Mutating an antibody Fv against a MarR-type protein

The target was an HTH marR-type domain-containing protein from Actinomycetes.

Target sequence: MWRMDGVRLLRLGKRLTELGRDVVADPSSGTLTPGEIAVIADVFKHPGSSVQDIRARTGFVQSHVSTSVQRLRERGLLRATPDPADGRRTLLELTDRARRAVRERATRPAEQAVSAALPDPAQARRVVELLDELAEHLLP

Starting heavy chain (HC) and light chain (LC), each numbered sequentially: VH: EVQLVQSGAEVKKPGESLRISCKGSGYRFILYFISWVRQMPGKGLEWMGRIYPFDSLINYSPSFQGHVTLSADKSISTAYLQWSSLKASDTAIYYCARQDQDEGFALDSWGQGTLVTVSS VL: DIQMTQSPSSLSASVGDRVTITCRASQSIGDDLNWYQQKPGKAPKLLIYAATKLQSGVPSRFSGRLSGTDFTLTISSLQPEDFATYYCQQVYGYLSTFGQGTKVEIK

Computed backbone of the complex, before any changes:
Amino acid sequence: MWRMDGVRLLRLGKRLTELGRDVVADPSSGTLTPGEIAVIADVFKHPGSSVQDIRARTGFVQSHVSTSVQRLRERGLLRATPDPADGRRTLLELTDRARRAVRERATRPAEQAVSAALPDPAQARRVVELLDELAEHLLP
Amino acid sequence: EVQLVQSGAEVKKPGESLRISCKGSGYRFILYFISWVRQMPGKGLEWMGRIYPFDSLINYSPSFQGHVTLSADKSISTAYLQWSSLKASDTAIYYCARQDQDEGFALDSWGQGTLVTVSS
Amino acid sequence: DIQMTQSPSSLSASVGDRVTITCRASQSIGDDLNWYQQKPGKAPKLLIYAATKLQSGVPSRFSGRLSGTDFTLTISSLQPEDFATYYCQQVYGYLSTFGQGTKVEIK
Repeated sequence: MWRMDGVRLLRLGKRLTELGRDVVADPSSGTLTPGEIAVIADVFKHPGSSVQDIRARTGFVQSHVSTSVQRLRERGLLRATPDPADGRRTLLELTDRARRAVRERATRPAEQAVSAALPDPAQARRVVELLDELAEHLLP
Repeated sequence: EVQLVQSGAEVKKPGESLRISCKGSGYRFILYFISWVRQMPGKGLEWMGRIYPFDSLINYSPSFQGHVTLSADKSISTAYLQWSSLKASDTAIYYCARQDQDEGFALDSWGQGTLVTVSS
Repeated sequence: DIQMTQSPSSLSASVGDRVTITCRASQSIGDDLNWYQQKPGKAPKLLIYAATKLQSGVPSRFSGRLSGTDFTLTISSLQPEDFATYYCQQVYGYLSTFGQGTKVEIK
């Protein structure tokens, strides 16, 4: 039986990161930029945000946020509405397409990727169970 | 109820300008795209483009970019499709349709259509 | 650009028949596909949105299905009022395209 040491822990961590990237990868869609992903994630948590609100929370400069918002609107992932309190101010929210995509990605099961990476694919469920146990201890 | 009422049929000569209208009622006009769809005699449906009346965000089909102009007057809940110089090949029925942003981006309400006849 | 290949271009069927119409997308579009019915001299009418969801007021004999880039509209038991032309529409981005249409005629 192998004993866990620091080098093996680092190697395991790297391997887990690779598997996670495979699970969340979106190979079939046009690529969203990091700024666009950040805007989607921010507006998912804070519906009805202005560009200024998004900039303040994400840390991107205003021109970058505005460009990302425009591209996301063109793709049908954000919509603009007038602020009820100030009709000149634009508020942003995710479209149903975007909300569904966020939920699907967030709930995508890891078992298929784990199964593909194992010498014995039948062990995938057991390995995912062990990862769930580790996550209970190591994640906040 | 949601309604889109289009302006009446037009008979024009090549080279003339034209603007046809689509007036929406029964919903908050500025919060939905208005798409325009062409149907040439005996042919299928062709998506021409759309406009978001709140801030005039416009997308054109590449086939129609530069050939037509979309606009809207949100104060009277009206969208417009305009040609600066009509061609005989512009003879068609033109529909406006409201495009939902949440339920499949569907064209869920359609105008009755405007027949445009361009002949010399 | 995303091409939508709709087949057949026309078909003849009898009342009570099961009818299937297919659209194929040139790339993955998820469920971003809608189906419309158009009768002669009338505006199109939305039948199915998001590939599979039935629009309010549309009879349950209409159904939509997707597999990869293949989309089907099925009429389980054709009725006299279903003789019309049917169109699919992709809505995967800001540029939309319609299929060529399928005319369903009485045999």

Every structure and binding change here was predicted by a computational model, and none was measured.

1. The first candidate carried HC F105→Y, in CDR-H3, where the phenylalanine rested against target G76, T95 and R97. This variant showed poorer predicted binding, so the starting antibody remained the working design. The model could not place the mutant reliably, leaving no new contacts to inspect. Tyrosine adds only a hydroxyl, so perhaps this spot lacked room or a partner for a polar group.

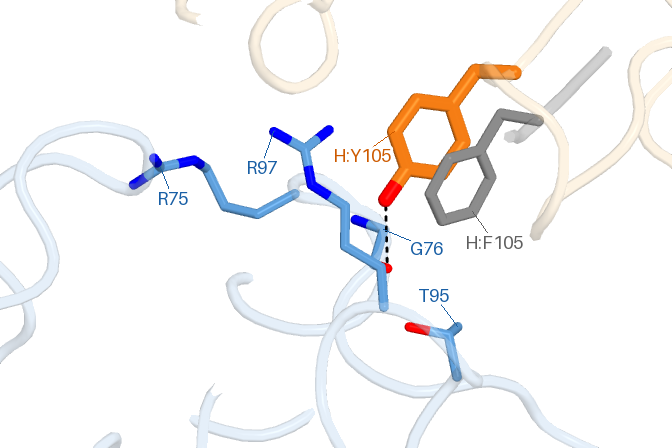
HC F105→Y is shown with the old side chain in gray, the new one in orange, and target R75, G76, T95 and R97 in blue. Dashes in these pictures mark polar contacts in a single prediction; some don't hold up in repeat predictions, and the text doesn't count them.

2. Next came LC D32→N, in CDR-L1, where the aspartate formed a salt bridge with target R97. Binding after this mutation was predicted to improve, and it entered the working design. The asparagine still reached that arginine, now through a hydrogen bond. One possible reason was that a neutral amide costs less to withdraw from water than a carboxylate does.

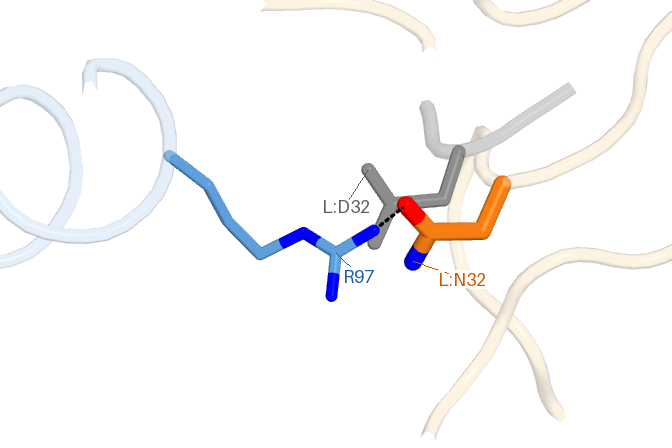
LC D32→N is shown beside target R97.

3. HC I30→W replaced a CDR-H1 isoleucine that lay against target P82. The model expected binding to fall sharply, and the candidate was dropped. No dependable arrangement of the complex emerged. Tryptophan's broad, rigid ring may have been hard to accommodate beside the proline.

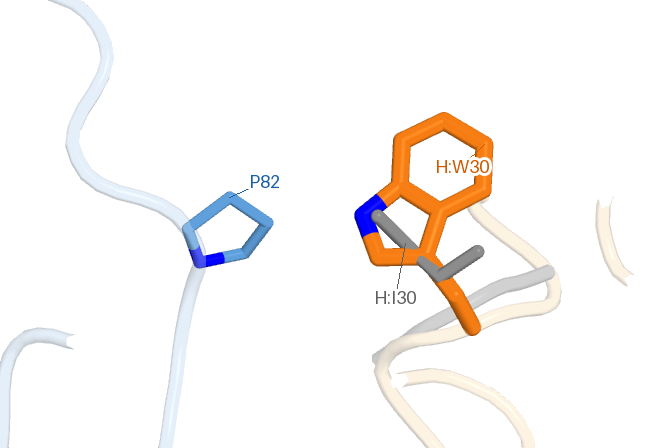
HC I30→W is shown beside target P82.

4. The antibody was then changed by LC Y94→R, in CDR-L3. The tyrosine leaned on target E74, and their backbones shared a hydrogen bond. What followed was a predicted enhancement of binding, and the mutation was kept. Arginine still touched target E74, though without the backbone bond. Elsewhere, HC L57 gained contact with target Q70, LC K53 came near the similarly charged target R100, and both HC F105 and LC V91 let go of target R97. A positive charge near the glutamate plausibly helped, but no salt bridge appeared, and the wider rearrangement may also have mattered.

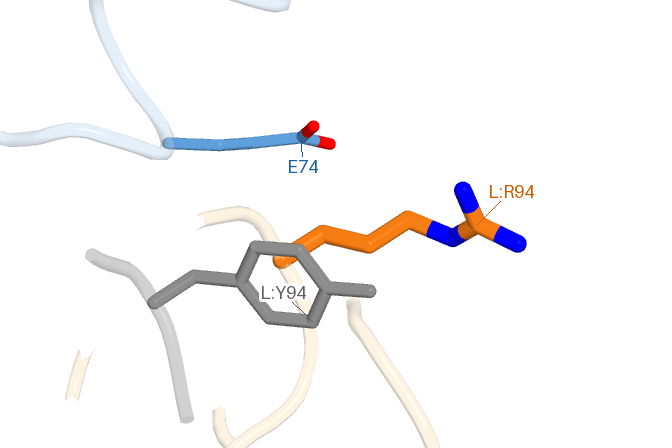
LC Y94→R is shown with target E74.

5. HC L31→F put an aromatic ring in place of a CDR-H1 leucine that sat against target T81. In the model, this variant behaved as a severely compromised binder, and the leucine stayed. With no trustworthy structure, the cause could only be guessed: a flat, larger ring might not fit where the branched side chain had.

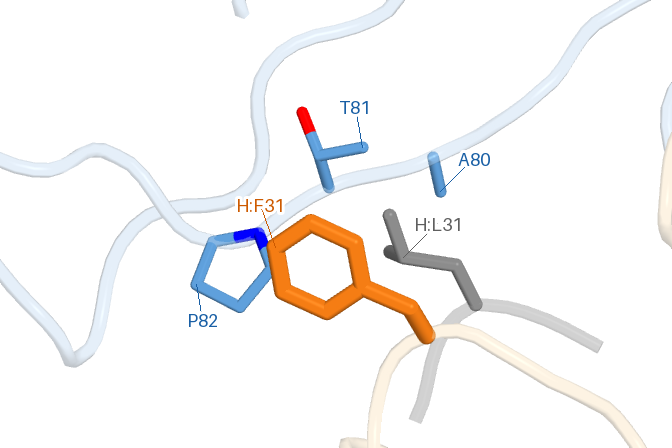
HC L31→F is shown with target A80, T81 and P82.

6. HC L31→Y changed the same leucine, with its contact to target T81. The variant showed much poorer predicted binding and was set aside. Again the model settled on no convincing complex. The hydroxyl had rescued nothing, which suggested that the aromatic bulk common to both replacements was the difficulty.

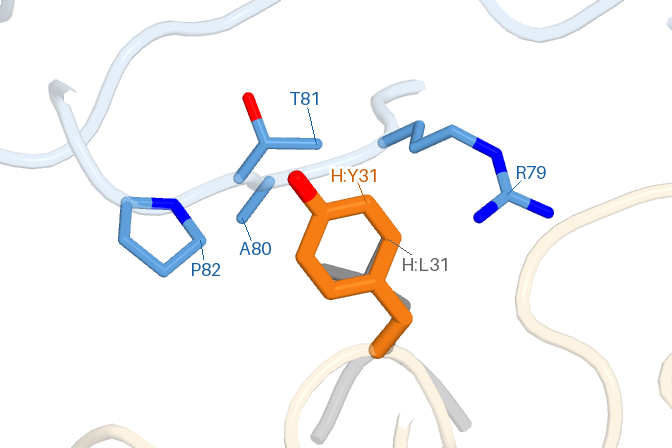
HC L31→Y is shown with target R79 through P82.

7. LC N32→D restored the original aspartate where asparagine had been hydrogen-bonding to target R97. Predicted binding after this reversal was reduced, so asparagine was retained. The salt bridge returned, as did the contact between HC F105 and target R97. Those gains did not explain the result, but the model had now preferred the neutral residue in two backgrounds. A salt bridge was evidently no guarantee of a better interface.

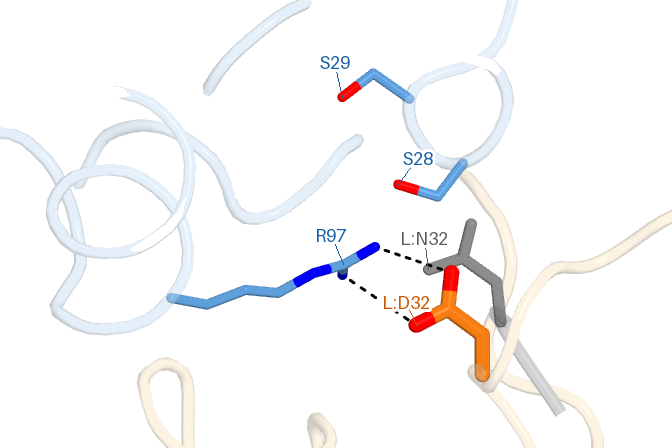
LC N32→D is shown with target S28, S29 and R97.

8. HC F33→E introduced an acid in CDR-H1, where phenylalanine only grazed target R73. The model expected binding to drop steeply, and the working design stood. The mutant could not be positioned with confidence. Although glutamate can pair with arginine, the ring may have been supporting the antibody's own loops, a role that target contacts would not reveal.

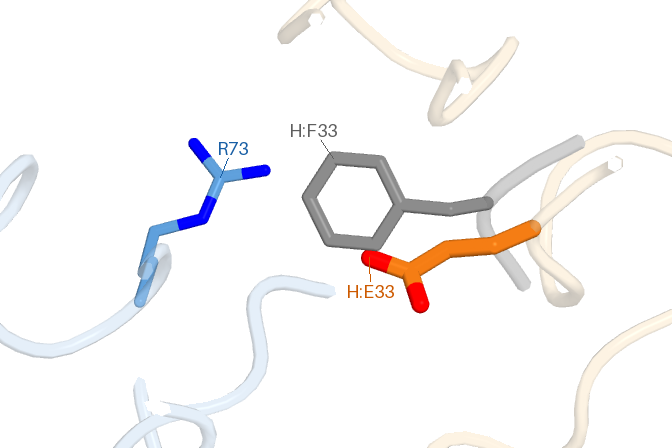
HC F33→E is shown beside target R73.

9. LC Y92→D altered a CDR-L3 tyrosine that pressed against target S29 and R75. The predicted consequence was impaired binding, and the mutation was discarded. Aspartate scarcely reached target R75. Farther away, HC L57 lost its contact with target Q70, HC N59 lost a hydrogen bond to target E74, and LC K53 was no longer close to target R100. A short, charged residue here seemed to unsettle the fit across both chains.

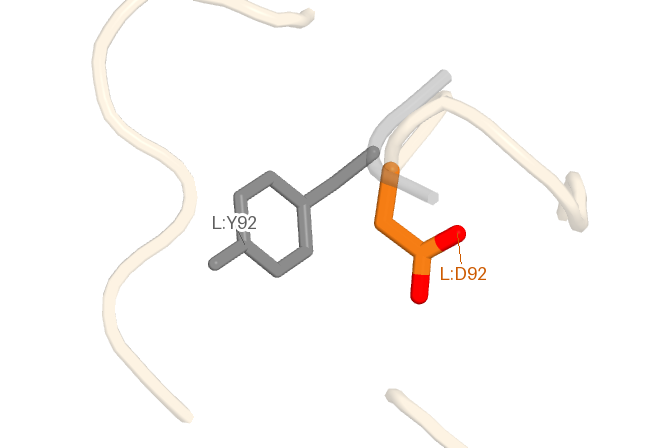
LC Y92→D is shown with the old binder superimposed on the new pose, and no target residue near enough to draw.

10. LC A50→E lengthened a CDR-L2 residue that had no consistent contact with the target. This variant behaved as an improved binder in the model and became the working design. The glutamate lay along target R97 and formed salt bridges with both it and target R100, while HC E103 gave up its own bridge to the latter. Engaging two arginines from a previously idle position probably outweighed that loss.

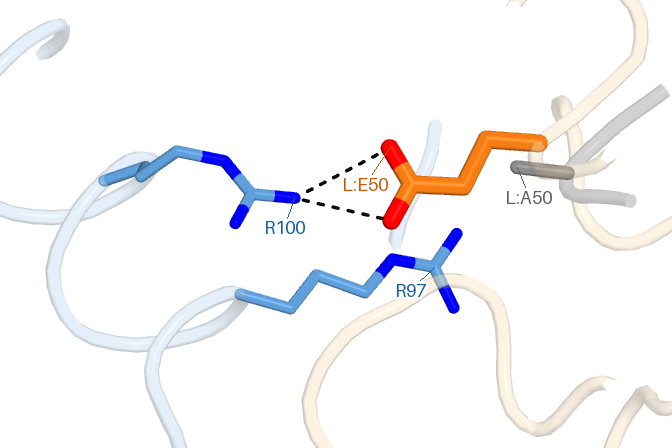
LC A50→E is shown with target R97 and R100.

11. HC I30→R returned to the isoleucine resting on target P82. The variant showed essentially unchanged predicted binding and was not adopted. Arginine kept the proline contact, HC Q101 gained contact with target G76, and HC D102 gained a backbone hydrogen bond to target R100, all without a clear benefit. Set beside the tryptophan result, this suggested that a long side chain was acceptable if it could bend.

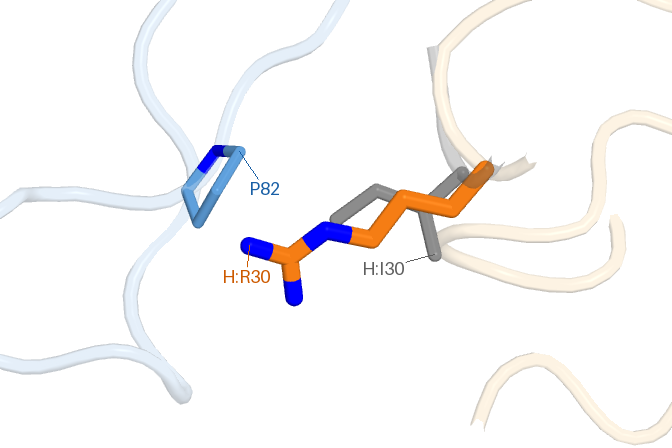
HC I30→R is shown beside target P82.

12. HC D100→N removed a charge from CDR-H3, at a residue with no lasting target contact. Binding after this mutation was computed to improve, and it was carried forward. The asparagine made no steady contact either. However, HC L31 gained a backbone hydrogen bond to target R79, while HC Q101 hydrogen-bonded to that arginine and settled against target G76. The benefit was presumably indirect, perhaps through a better-seated loop.

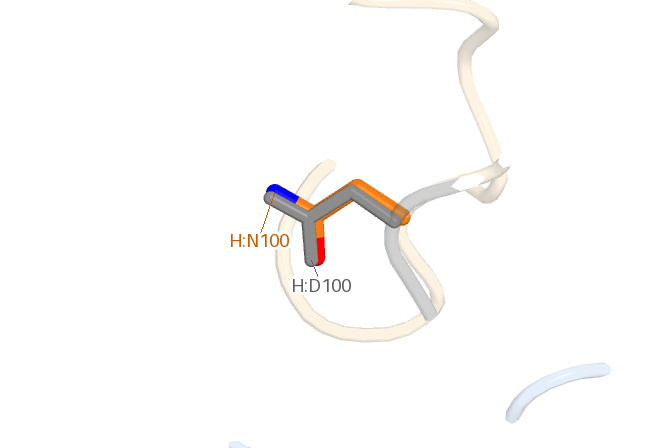
HC D100→N is shown with no target residue close enough to draw.

13. HC R28→I replaced a CDR-H1 arginine that just brushed target P82. The model expected binding to hold, and the arginine stayed. Isoleucine had no regular contact with the target. HC L31 picked up contact with target R79, and LC Y92 lost a hydrogen bond to target R75. This peripheral position appeared to contribute little.

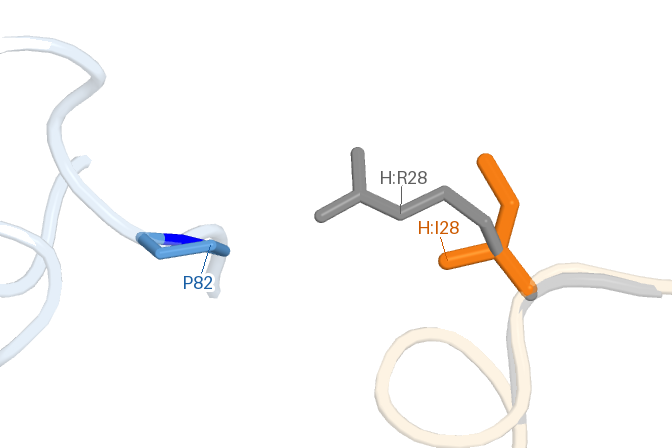
HC R28→I is shown with target P82.

14. The light chain was changed by LC Y92→L, removing a tyrosine that by now both touched and hydrogen-bonded to target R75. No net effect on binding was predicted, and tyrosine was retained. Leucine made only glancing contact with that arginine, as aspartate had. The earlier setback therefore probably owed more to aspartate's charge or poor hydrophobic packing than to weakened contact with target R75.

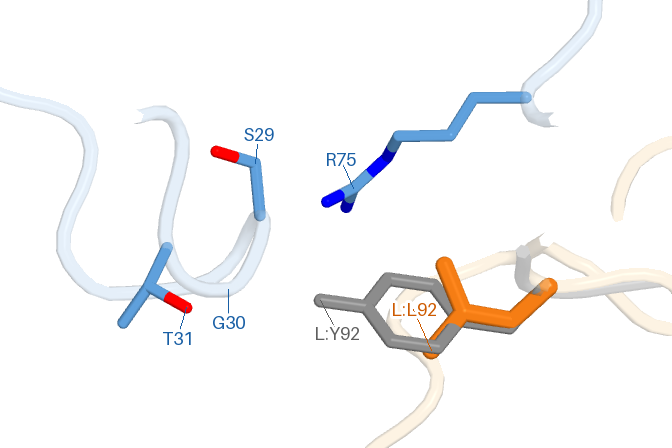
LC Y92→L is shown with target S29, G30, T31 and R75.

15. LC G30→I added a side chain in CDR-L1, where glycine barely met target S28. In the model, the variant behaved as a binder equivalent to the working design, and it was not taken up. Isoleucine nestled against target S28, S29 and G30, while LC Y92 lost its hydrogen bond to target R75. The changes may have cancelled, or these small, mostly polar residues may have offered little to a hydrophobic side chain.

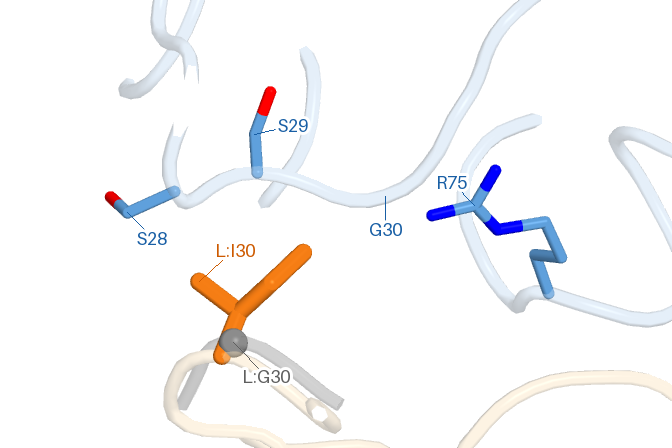
LC G30→I is shown with target S28, S29, G30 and R75.

16. HC L57→D placed an acid in CDR-H2, where leucine lay against target Q70 and R73. Predicted binding afterward was about the same, so leucine remained. Aspartate hydrogen-bonded to target Q70 and formed a salt bridge with target R73. Meanwhile HC N59 lost both its hydrogen bond and its packing with target E74, and LC Y92 lost its bond to target R75. The new polar interactions seemed to have been paid for elsewhere.

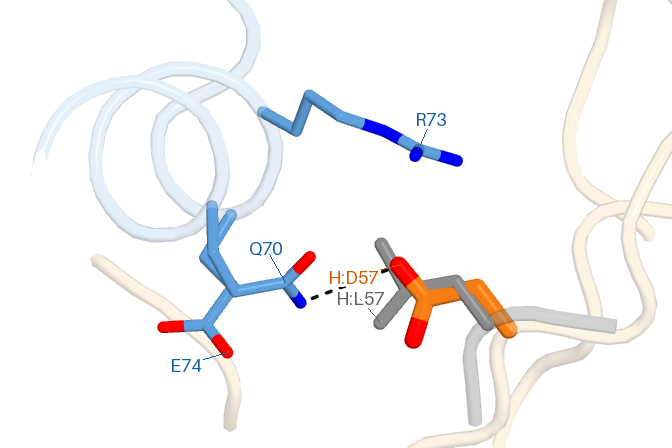
HC L57→D is shown with target Q70, R73 and E74.

The best design overall combined LC D32→N, LC Y94→R, LC A50→E and HC D100→N. Its predicted binding was far better than that of the starting antibody, and its interface was modelled with confidence.

Final sequence: VH: EVQLVQSGAEVKKPGESLRISCKGSGYRFILYFISWVRQMPGKGLEWMGRIYPFDSLINYSPSFQGHVTLSADKSISTAYLQWSSLKASDTAIYYCARQNQDEGFALDSWGQGTLVTVSS VL: DIQMTQSPSSLSASVGDRVTITCRASQSIGDNLNWYQQKPGKAPKLLIYEATKLQSGVPSRFSGRLSGTDFTLTISSLQPEDFATYYCQQVYGRLSTFGQGTKVEIK

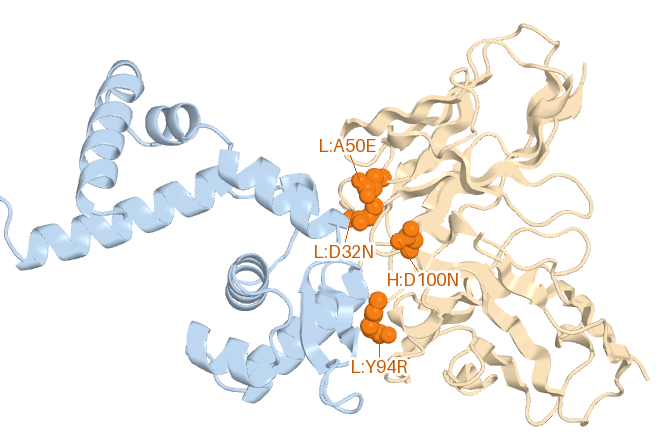
The whole final complex is shown with the target in pale blue, the binder in pale orange, and side chains that differ from the start as orange spheres.

So what did this target want from a binder? Around target R97 and R100, the predictions favored carefully placed negative charge. LC E50 bridged both arginines and LC D31 paired with the first, yet LC position 32 did better as a neutral amide. They also favored arginine at LC 94, beside target E74, and asparagine over aspartate at HC 100, away from direct contact.

Along the target strand from R79 to P82, the predictions favored keeping the aliphatic HC I30 and L31, although arginine was tolerated at the former. The aromatic HC Y52 and F54 also lay on that strand. HC D55 paired with target R73, HC Q101 and D102 engaged target R79, and HC R50 and N59 hydrogen-bonded to target E74. These further positions were never varied, so their importance rested on modelled contacts alone. Near target R75 and G76, phenylalanine suited HC 105, and either tyrosine or leucine served at LC 92.

The predictions argued most strongly against tryptophan at HC 30, phenylalanine or tyrosine at HC 31, and glutamate in place of HC F33. They also disfavored tyrosine at HC 105 and aspartate at LC 92. Extra contacts from LC 30 or HC 57 brought no predicted gain, so each new interaction had to be weighed against what changed across the rest of the interface.